Scientist: The target is the YlxR domain-containing protein from Arcanobacterium: MNMAGFRDRIMVRTCIGCRDKACRNELLRVVACNDGTVYPDPQASMQGRGAWIHPCSKCVAQAVKTSQFARAFKRPIANTGAVVAYVSDFVRSAQLCANNPMKAGREPMGTR

The starting nanobody, numbered sequentially along its chain, is: EVQLVESGGGLVQAGGSLRLSCVASGISIDDLILAWYRQPPGNERDWVATIADSSTYYADSVKGRFTVSRDNAKNTLYLQMNSLEPEDTATYYCWDLTNDIWGQGTLVTVSS

Predicted structure:
């Protein structure tokens, strides 16, 4: 399927931390389970409602401060610790979206 | 004004143990997401462990050897480090992700 313009629109997501649009391979998908725990879904393969966030401390902290996980999942959120732990380890492979380098996700945590 | 102050670092032989403390002031740690990071000499900060509510998460390199915990009555975050190896030599920092505040660090040196 050669629908590059259409594919770019399908592959673009909004980060719930900073509200910027980015290619989905620059973002981490997160999924909320029934108990209100949010899990990282780096392969974008888990069932359920998903949201997208830059895998960096600034965006995760912003989403926590402004209750953006609860807003995105339209429910109370009990625990985001697994997502925080995941983004705290910046070692990850970029995949799928060849038109963008990773946006600021290579910096050490907490220096900004 | 919120501050985090680490302590408990020092020189220890390989195979030994240390417990690091991070005392928070100006804020209660009860509902915070807190983490330990370390910066080996000449390297970037690496994630070590995260605690959120009752859940704990660890980098693969420290699983089974390090334990993160907190004492809400003392407003203190702990890192129990066992079976220390020379590769664990670093300045250790605590981080309050919720408010994006770092401590100043405590040096741990593991000699062979």
């Amino acid at each position: 399927m050669n629908m590059a313009g259409f594919r770019d629109r399908i592959m673009v997501r909004t980060c719930i931390g900073c509200r910027d649009k980015a290619c989905r391979n620059e973002l981490l998908r997160v999924v909320a389970c029934n108990d209100g725990t949010v899990y990282p879904d780096p392969q974008a393969s888990m069932q359920g409602r998903g949201a997208w966030i830059h895998p960096c401390s600034k965006c995760v902290a912003q989403a926590v401060k402004t209750s953006q996980f609860a807003r995105a999942f339209k429910r109370p959120i009990a625990n985001t610790g697994a997502v925080v732990a995941y983004v705290s380890d910046f070692v990850r492979s970029a995949q799928l979206c060849a038109n963008n380098p990773m946006k600021a996700g290579r910096e050490p945590m907490g220096t900004r | 004004e919120v501050q985090l102050v680490e302590s408990g670092g020092g020189l220890v032989q390989a195979g030994g143990s240390l417990r690091l403390s991070c005392v928070a002031s100006g804020i209660s740690i009860d509902d915070l997401i807190l983490a330990w990071y370390r910066q080996p000499p000449g390297n970037e900060r690496d994630w070590v462990a995260t605690i959120a509510d009752s859940s704990t998460y660890y980098a693969d390199s420290v699983k089974g050897r390090f334990t993160v915990s907190r004492d809400n009555a003392k407003n203190t975050l702990y890192l129990q480090m066992n079976s220390l190896e020379p590769e664990d030599t670093a300045t250790y920092y605590c981080w309050d992700l919720t408010n994006d505040i770092w401590g100043q660090g405590t040096l741990v040196t593991v000699s062979s």

Colleague: All the structures and binding effects here come from computation, not from measurement.

Scientist: What happens with Ala52→Ser + Tyr57→Gly, both in the binder's CDR2?

Colleague: Neither original residue has contacts we can assign, because the starting design has no reliable placement on the target. The mutant ranks lower. Its placement is uncertain too, so there is no structural explanation to offer, and we can't divide the effect between the two replacements.

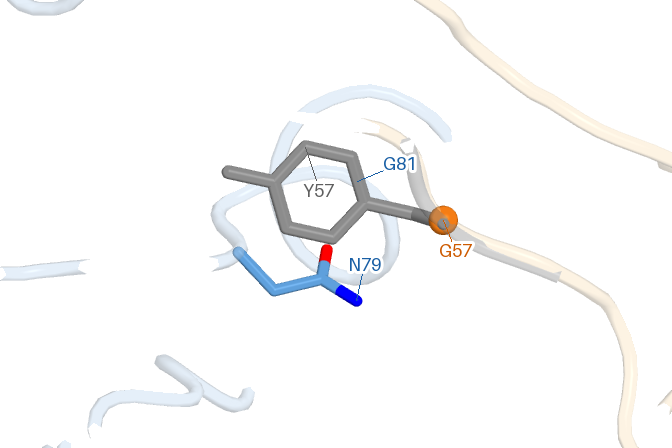
Tyr57→Gly near target Asn79 and Gly81 with the designs overlaid, showing the old side chain in gray, the new residue in orange and the target's residues in blue. These views use one predicted model apiece and draw its polar contacts as dashes; the discussion ignores those that don't recur across predictions.

Scientist: And Ile33→His + Tyr57→Leu, in CDR1 and CDR2?

Colleague: What those two residues touch at the start is likewise unknown. Computed binding goes down. The pair puts a polar ring in place of an aliphatic side chain and removes an aromatic one, but with the mutant's position unresolved, I can't say which matters.

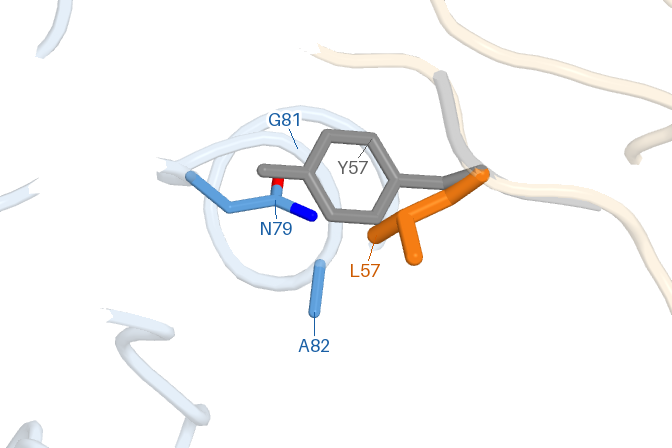
Tyr57→Leu with the designs overlaid, near target Asn79, Gly81 and Ala82.

Scientist: How does Tyr57→Asn do by itself?

Colleague: The binder's tyrosine still has no identifiable partners. Replacing it is predicted to be damaging, and the mutant finds no dependable binding position. As a single replacement, it hints that the large ring offers something a small amide doesn't.

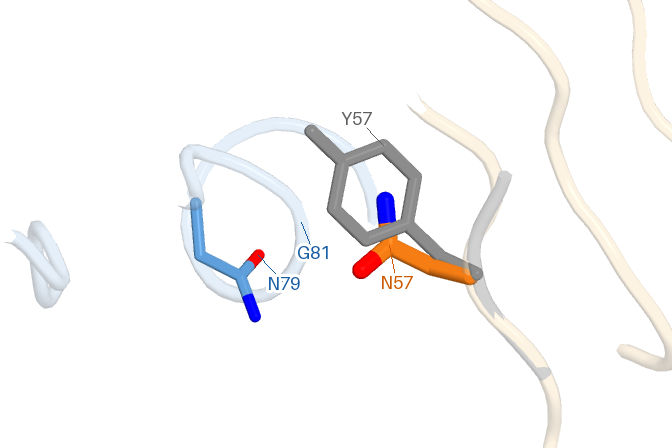
Tyr57→Asn with the designs overlaid, near target Asn79 and Gly81.

Scientist: What about Thr50→Ala in CDR2 + Asp100→Tyr in CDR3?

Colleague: Again, I can't name contacts for the originals. This mutant ranks lower than the starting design. It trims one side chain and trades a negative charge for an aromatic ring, but its docking is too uncertain to show why that fares worse.

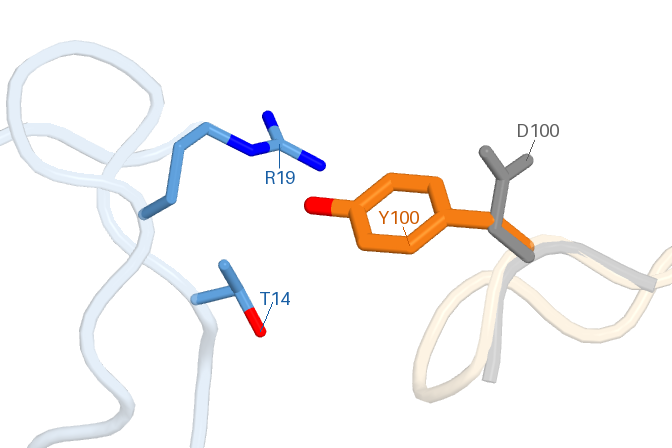
Asp100→Tyr with the designs overlaid, near target Thr14 and Arg19.

Scientist: Suppose we take Asp53→Trp + Trp95→Thr.

Colleague: These lie in CDR2 and CDR3, respectively, with no established contacts. The pair is predicted to be damaging. Adding a bulky ring to one loop while removing one from another produces no credible complex, so the cause is unclear. The starting design remains the current lead.

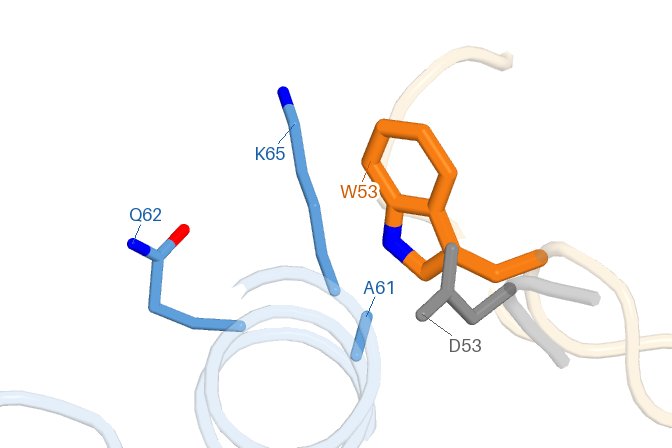
Asp53→Trp with the designs overlaid, near target Ala61, Gln62 and Lys65.

Scientist: What does Thr98→Val do in CDR3?

Colleague: The threonine's partners are undefined as well. Computed binding goes up, and this mutant becomes the current lead. The model now has a credible placement, with Val98 grazing Val64 and Lys65 on a target helix. Valine has nearly the shape of threonine, with a methyl in place of the hydroxyl. That probably suits the nonpolar surface offered by a valine and the hydrocarbon stem of a lysine, although such light contact may not be the whole explanation.

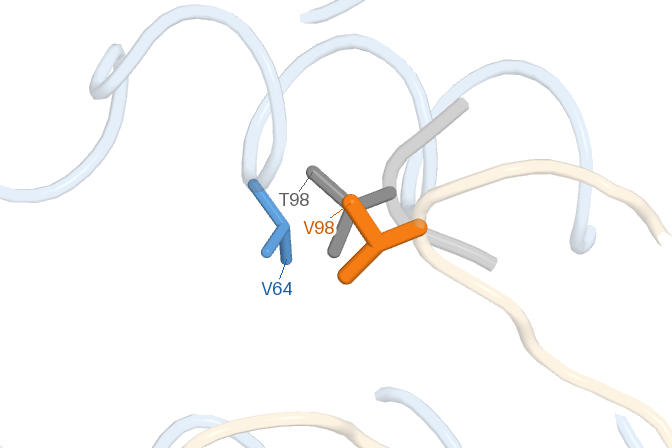
Thr98→Val beside target Val64.

Scientist: With Val98 in place, how about Ser55→Pro in CDR2?

Colleague: In the current lead, Ser55 makes a hydrogen bond to Asn79 in a target loop. The mutant ranks far lower, and its placement is no longer trustworthy. Proline has neither a hydroxyl nor a backbone NH to donate a hydrogen bond, and it restricts the backbone. Losing the bond, distorting CDR2, or both could account for the drop.

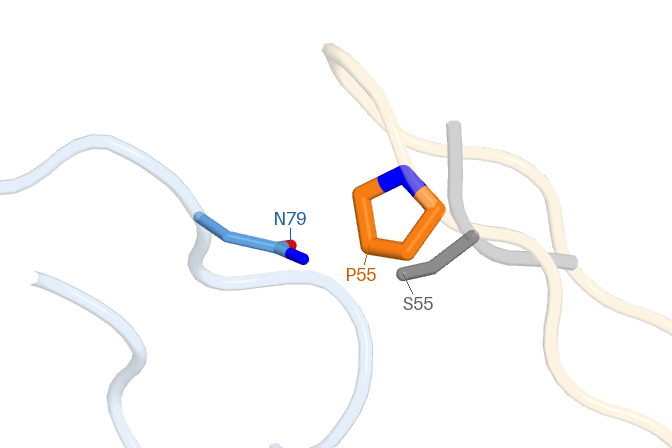
Ser55→Pro beside target Asn79.

Scientist: Then Leu97→Phe, in CDR3?

Colleague: Leu97 rests against the target's helical residues Ala61, Val64 and Val84. The replacement is predicted to be advantageous, and it is carried forward with Val98. The binder shifts, so that Phe97 covers target Ser57, Val60, Ala61 and Val84, while the binder's Val98 settles more fully against target Val64 and Lys65. A hydrogen bond from the backbone of binder Ala52 to target Asn79 is lost. The broader ring seems to fill this largely nonpolar patch well enough to outweigh that loss.

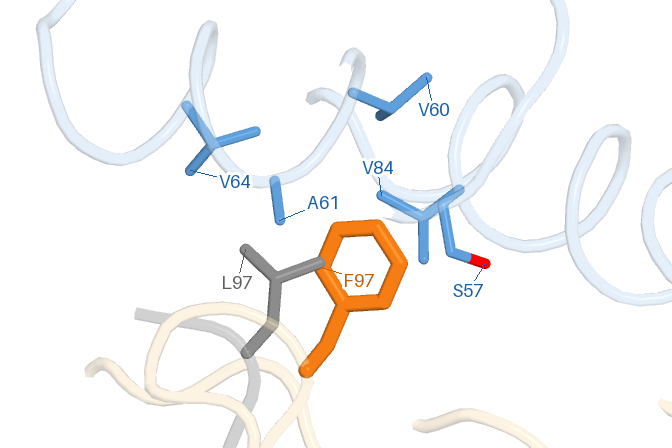
Leu97→Phe among target Ser57, Val60, Ala61, Val64 and Val84.

Scientist: What does Tyr57→Asn do in this background?

Colleague: Here the binder's Tyr57 lies across target Gly81, Ala82 and Ala85, and forms a hydrogen bond to the backbone of Ala82. Computed binding goes down sharply. No reliable arrangement remains for the mutant. Glycine and alanine leave a flat, exposed stretch of helix that suits an aromatic ring. Asparagine can form hydrogen bonds, but it probably lacks both the reach and the surface to stand in for tyrosine.

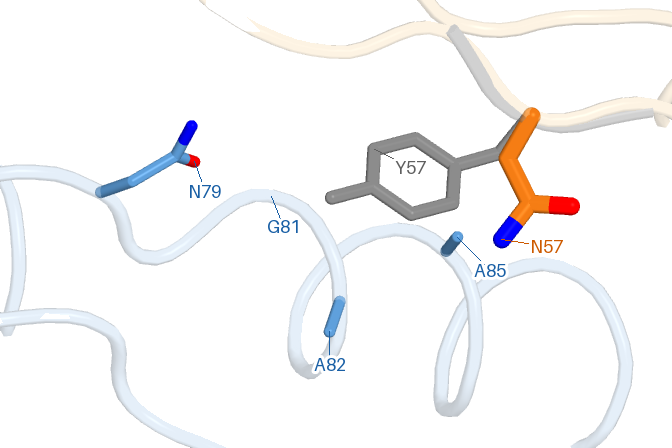
Tyr57→Asn with the designs overlaid, near target Asn79, Gly81, Ala82 and Ala85.

Scientist: How does Asp53→Glu compare with the current lead?

Colleague: Asp53, in CDR2, only brushes target Asn79. The replacement is predicted to be tolerated, with about the same ranking, so the current lead stays. Glutamate keeps the charge and adds a methylene, letting it lie against Asn79. That fuller contact apparently adds little in this setting.

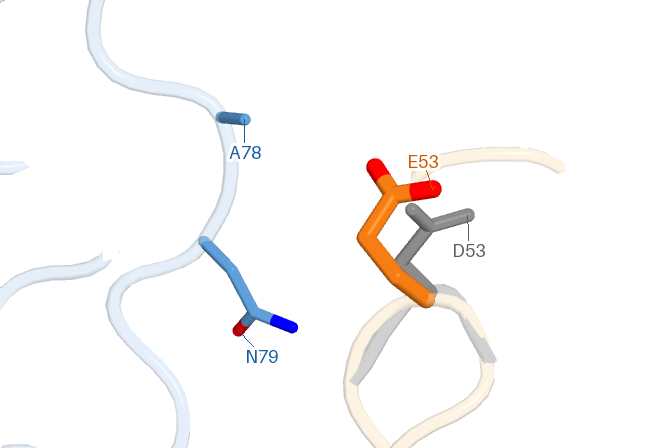
Asp53→Glu near target Ala78 and Asn79.

Scientist: And Ser28→Thr, over in CDR1?

Colleague: Ser28 has no persistent contact with the target. Computed binding is essentially unchanged, and we keep the serine. The binder's position shifts, but Thr28 makes no lasting contact either. A conservative replacement away from the contact surface presumably has little to gain or lose.

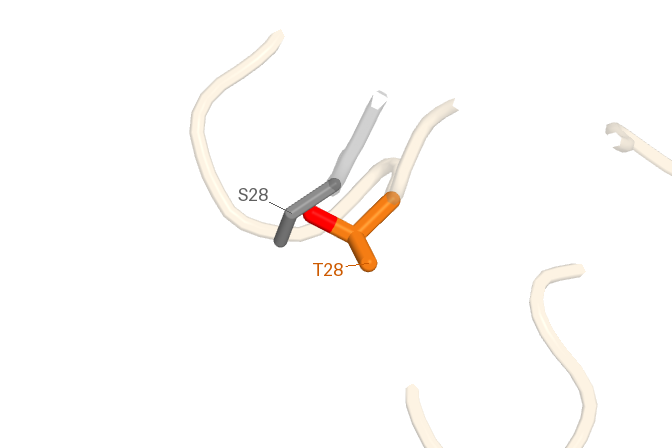
Ser28→Thr, with no target residue close enough to be drawn.

Scientist: What about the combination Asp53→Glu + Trp95→Val?

Colleague: Asp53 makes its light contact with target Asn79, and Trp95 in CDR3 just skims target Ser57. The mutant ranks higher, so both replacements join the current lead. Glu53 leans on Asn79, while Val95 makes no consistent contact with the target. The binder shifts, and its Ala52 backbone regains the hydrogen bond to Asn79.

Scientist: Can we tell which replacement is responsible?

Colleague: Only partly. Glu53 alone made little difference, which points to Val95 or to the two acting together. Removing the bulky tryptophan may let the binder sit more favorably, but there is no mutant with Val95 alone to settle that.

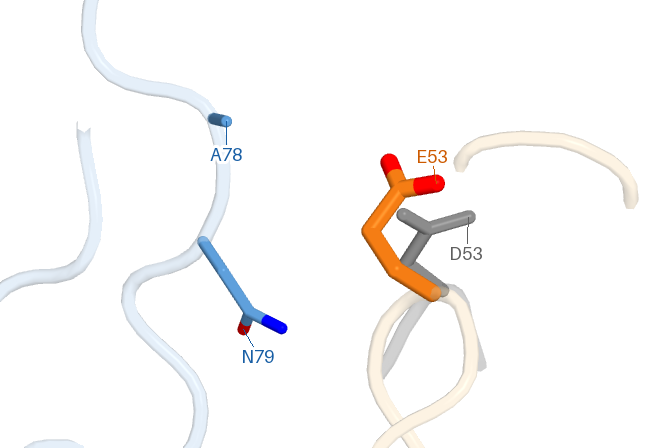
Asp53→Glu, one of the paired replacements, near target Ala78 and Asn79.

Scientist: What happens with Phe97→Met?

Colleague: The binder's ring spans target Ser57, Val60, Ala61 and Val84. With methionine, the design ranks much lower. The binder moves, and Met97 holds on to only Val84. Being hydrophobic is apparently not enough here: a slender, flexible chain probably can't cover the patch as a broad, rigid ring does. That agrees with phenylalanine outranking leucine.

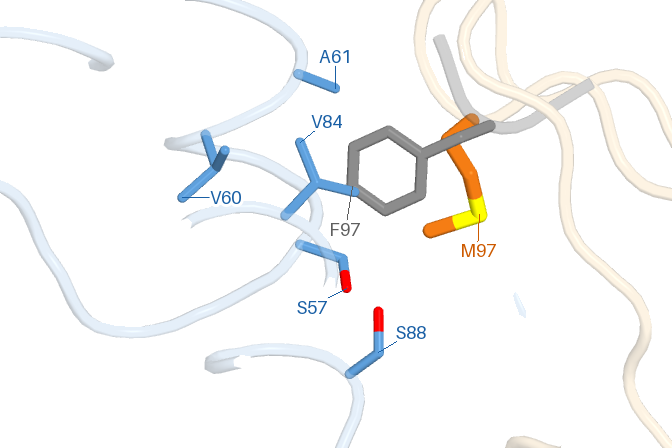
Phe97→Met among target Ser57, Val60, Ala61, Val84 and Ser88.

Scientist: And Ala52→Asn, in CDR2?

Colleague: In the current lead, Ala52 uses its backbone to make a hydrogen bond to target Asn79. The replacement is predicted to be severely damaging, and the mutant can't be placed with any certainty. Asparagine has the same backbone groups, so the likely trouble is its larger side chain, which may crowd the target loop or reshape CDR2.

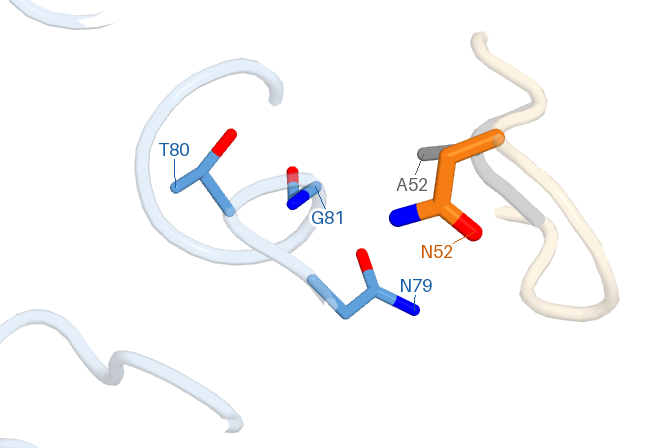
Ala52→Asn with the designs overlaid, near target Asn79, Thr80 and Gly81.

Scientist: How does Phe97→Asp fare?

Colleague: Phe97 sits on that same patch of target Ser57, Val60, Ala61 and Val84. Computed binding goes down steeply, and the model loses any well-defined docking. Aspartate is short and charged. It would probably leave much of the patch uncovered, and burying it there would cost it its surrounding water with no opposite charge among those residues to compensate.

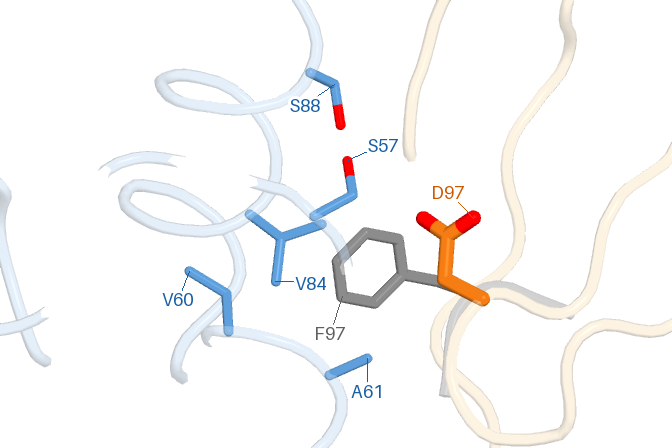
Phe97→Asp with the designs overlaid, among target Ser57, Val60, Ala61, Val84 and Ser88.

Scientist: What about Ala52→Ile?

Colleague: The alanine's contact is still its backbone hydrogen bond to target Asn79. This mutant ranks far below the current lead. The binder adopts a different orientation, with Ile52 against target Ala61, Val64 and Lys65, so these new contacts belong to a poorer predicted arrangement. Since polar asparagine and nonpolar isoleucine both do badly, size looks like the shared problem.

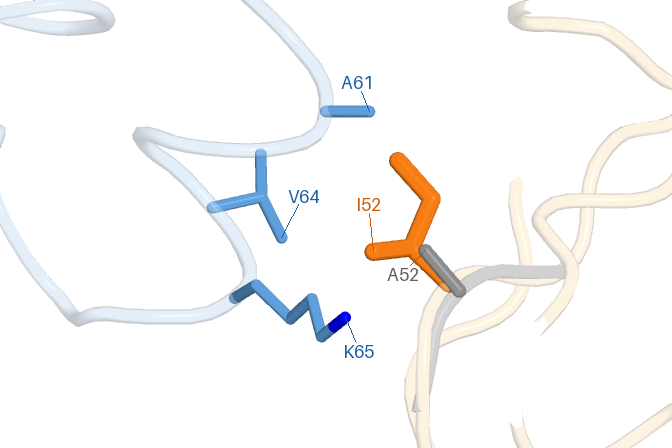
Ala52→Ile with the designs overlaid, near target Ala61, Val64 and Lys65.

Scientist: Which design is best overall?

Colleague: The one carrying Asp53→Glu + Trp95→Val + Leu97→Phe + Thr98→Val. It ranks far higher than the start and has a confidently predicted interface. Its sequence is: EVQLVESGGGLVQAGGSLRLSCVASGISIDDLILAWYRQPPGNERDWVATIAESSTYYADSVKGRFTVSRDNAKNTLYLQMNSLEPEDTATYYCVDFVNDIWGQGTLVTVSS

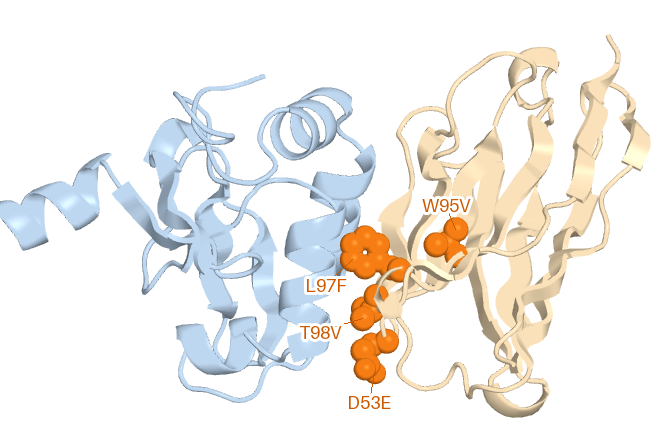
The whole final complex, with the target in pale blue, the binder in pale orange and the side chains that differ from the start as orange spheres.

Scientist: So what does this target want from a binder?

Colleague: The predictions favor nonpolar cover for its helical surface, with hydrogen bonds at particular spots. In CDR3, they favor an aromatic ring at binder position 97, over target Ser57, Val60, Ala61 and Val84, and a compact hydrophobic side chain at 98, against target Val64 and Lys65. In CDR2, tyrosine at binder position 57 covers target Gly81, Ala82 and Ala85 and bonds to the Ala82 backbone. Target Asn79 is the polar anchor, forming hydrogen bonds with the binder's Ser55 and the backbone of a small residue at 52. The binder's Glu53 lies against it and is favored when paired with Val95.

The modelled interface also has binder Ile33 on target Val64 and Val84. From the framework, Tyr37 makes a hydrogen bond to target Ser88, and Trp47 rests on target Ala85, Ser88 and Asp89. None of these three is varied alone, so their preferences are less certain.

Scientist: And what should a design avoid?

Colleague: On the binder, the predictions argue against bulkier side chains at 52, proline at 55, giving up the tyrosine at 57, and a thin, flexible or charged side chain at 97. They favor keeping CDR2 close to the target's Asn79 loop while the two aromatic rings cover the neighboring helical patches.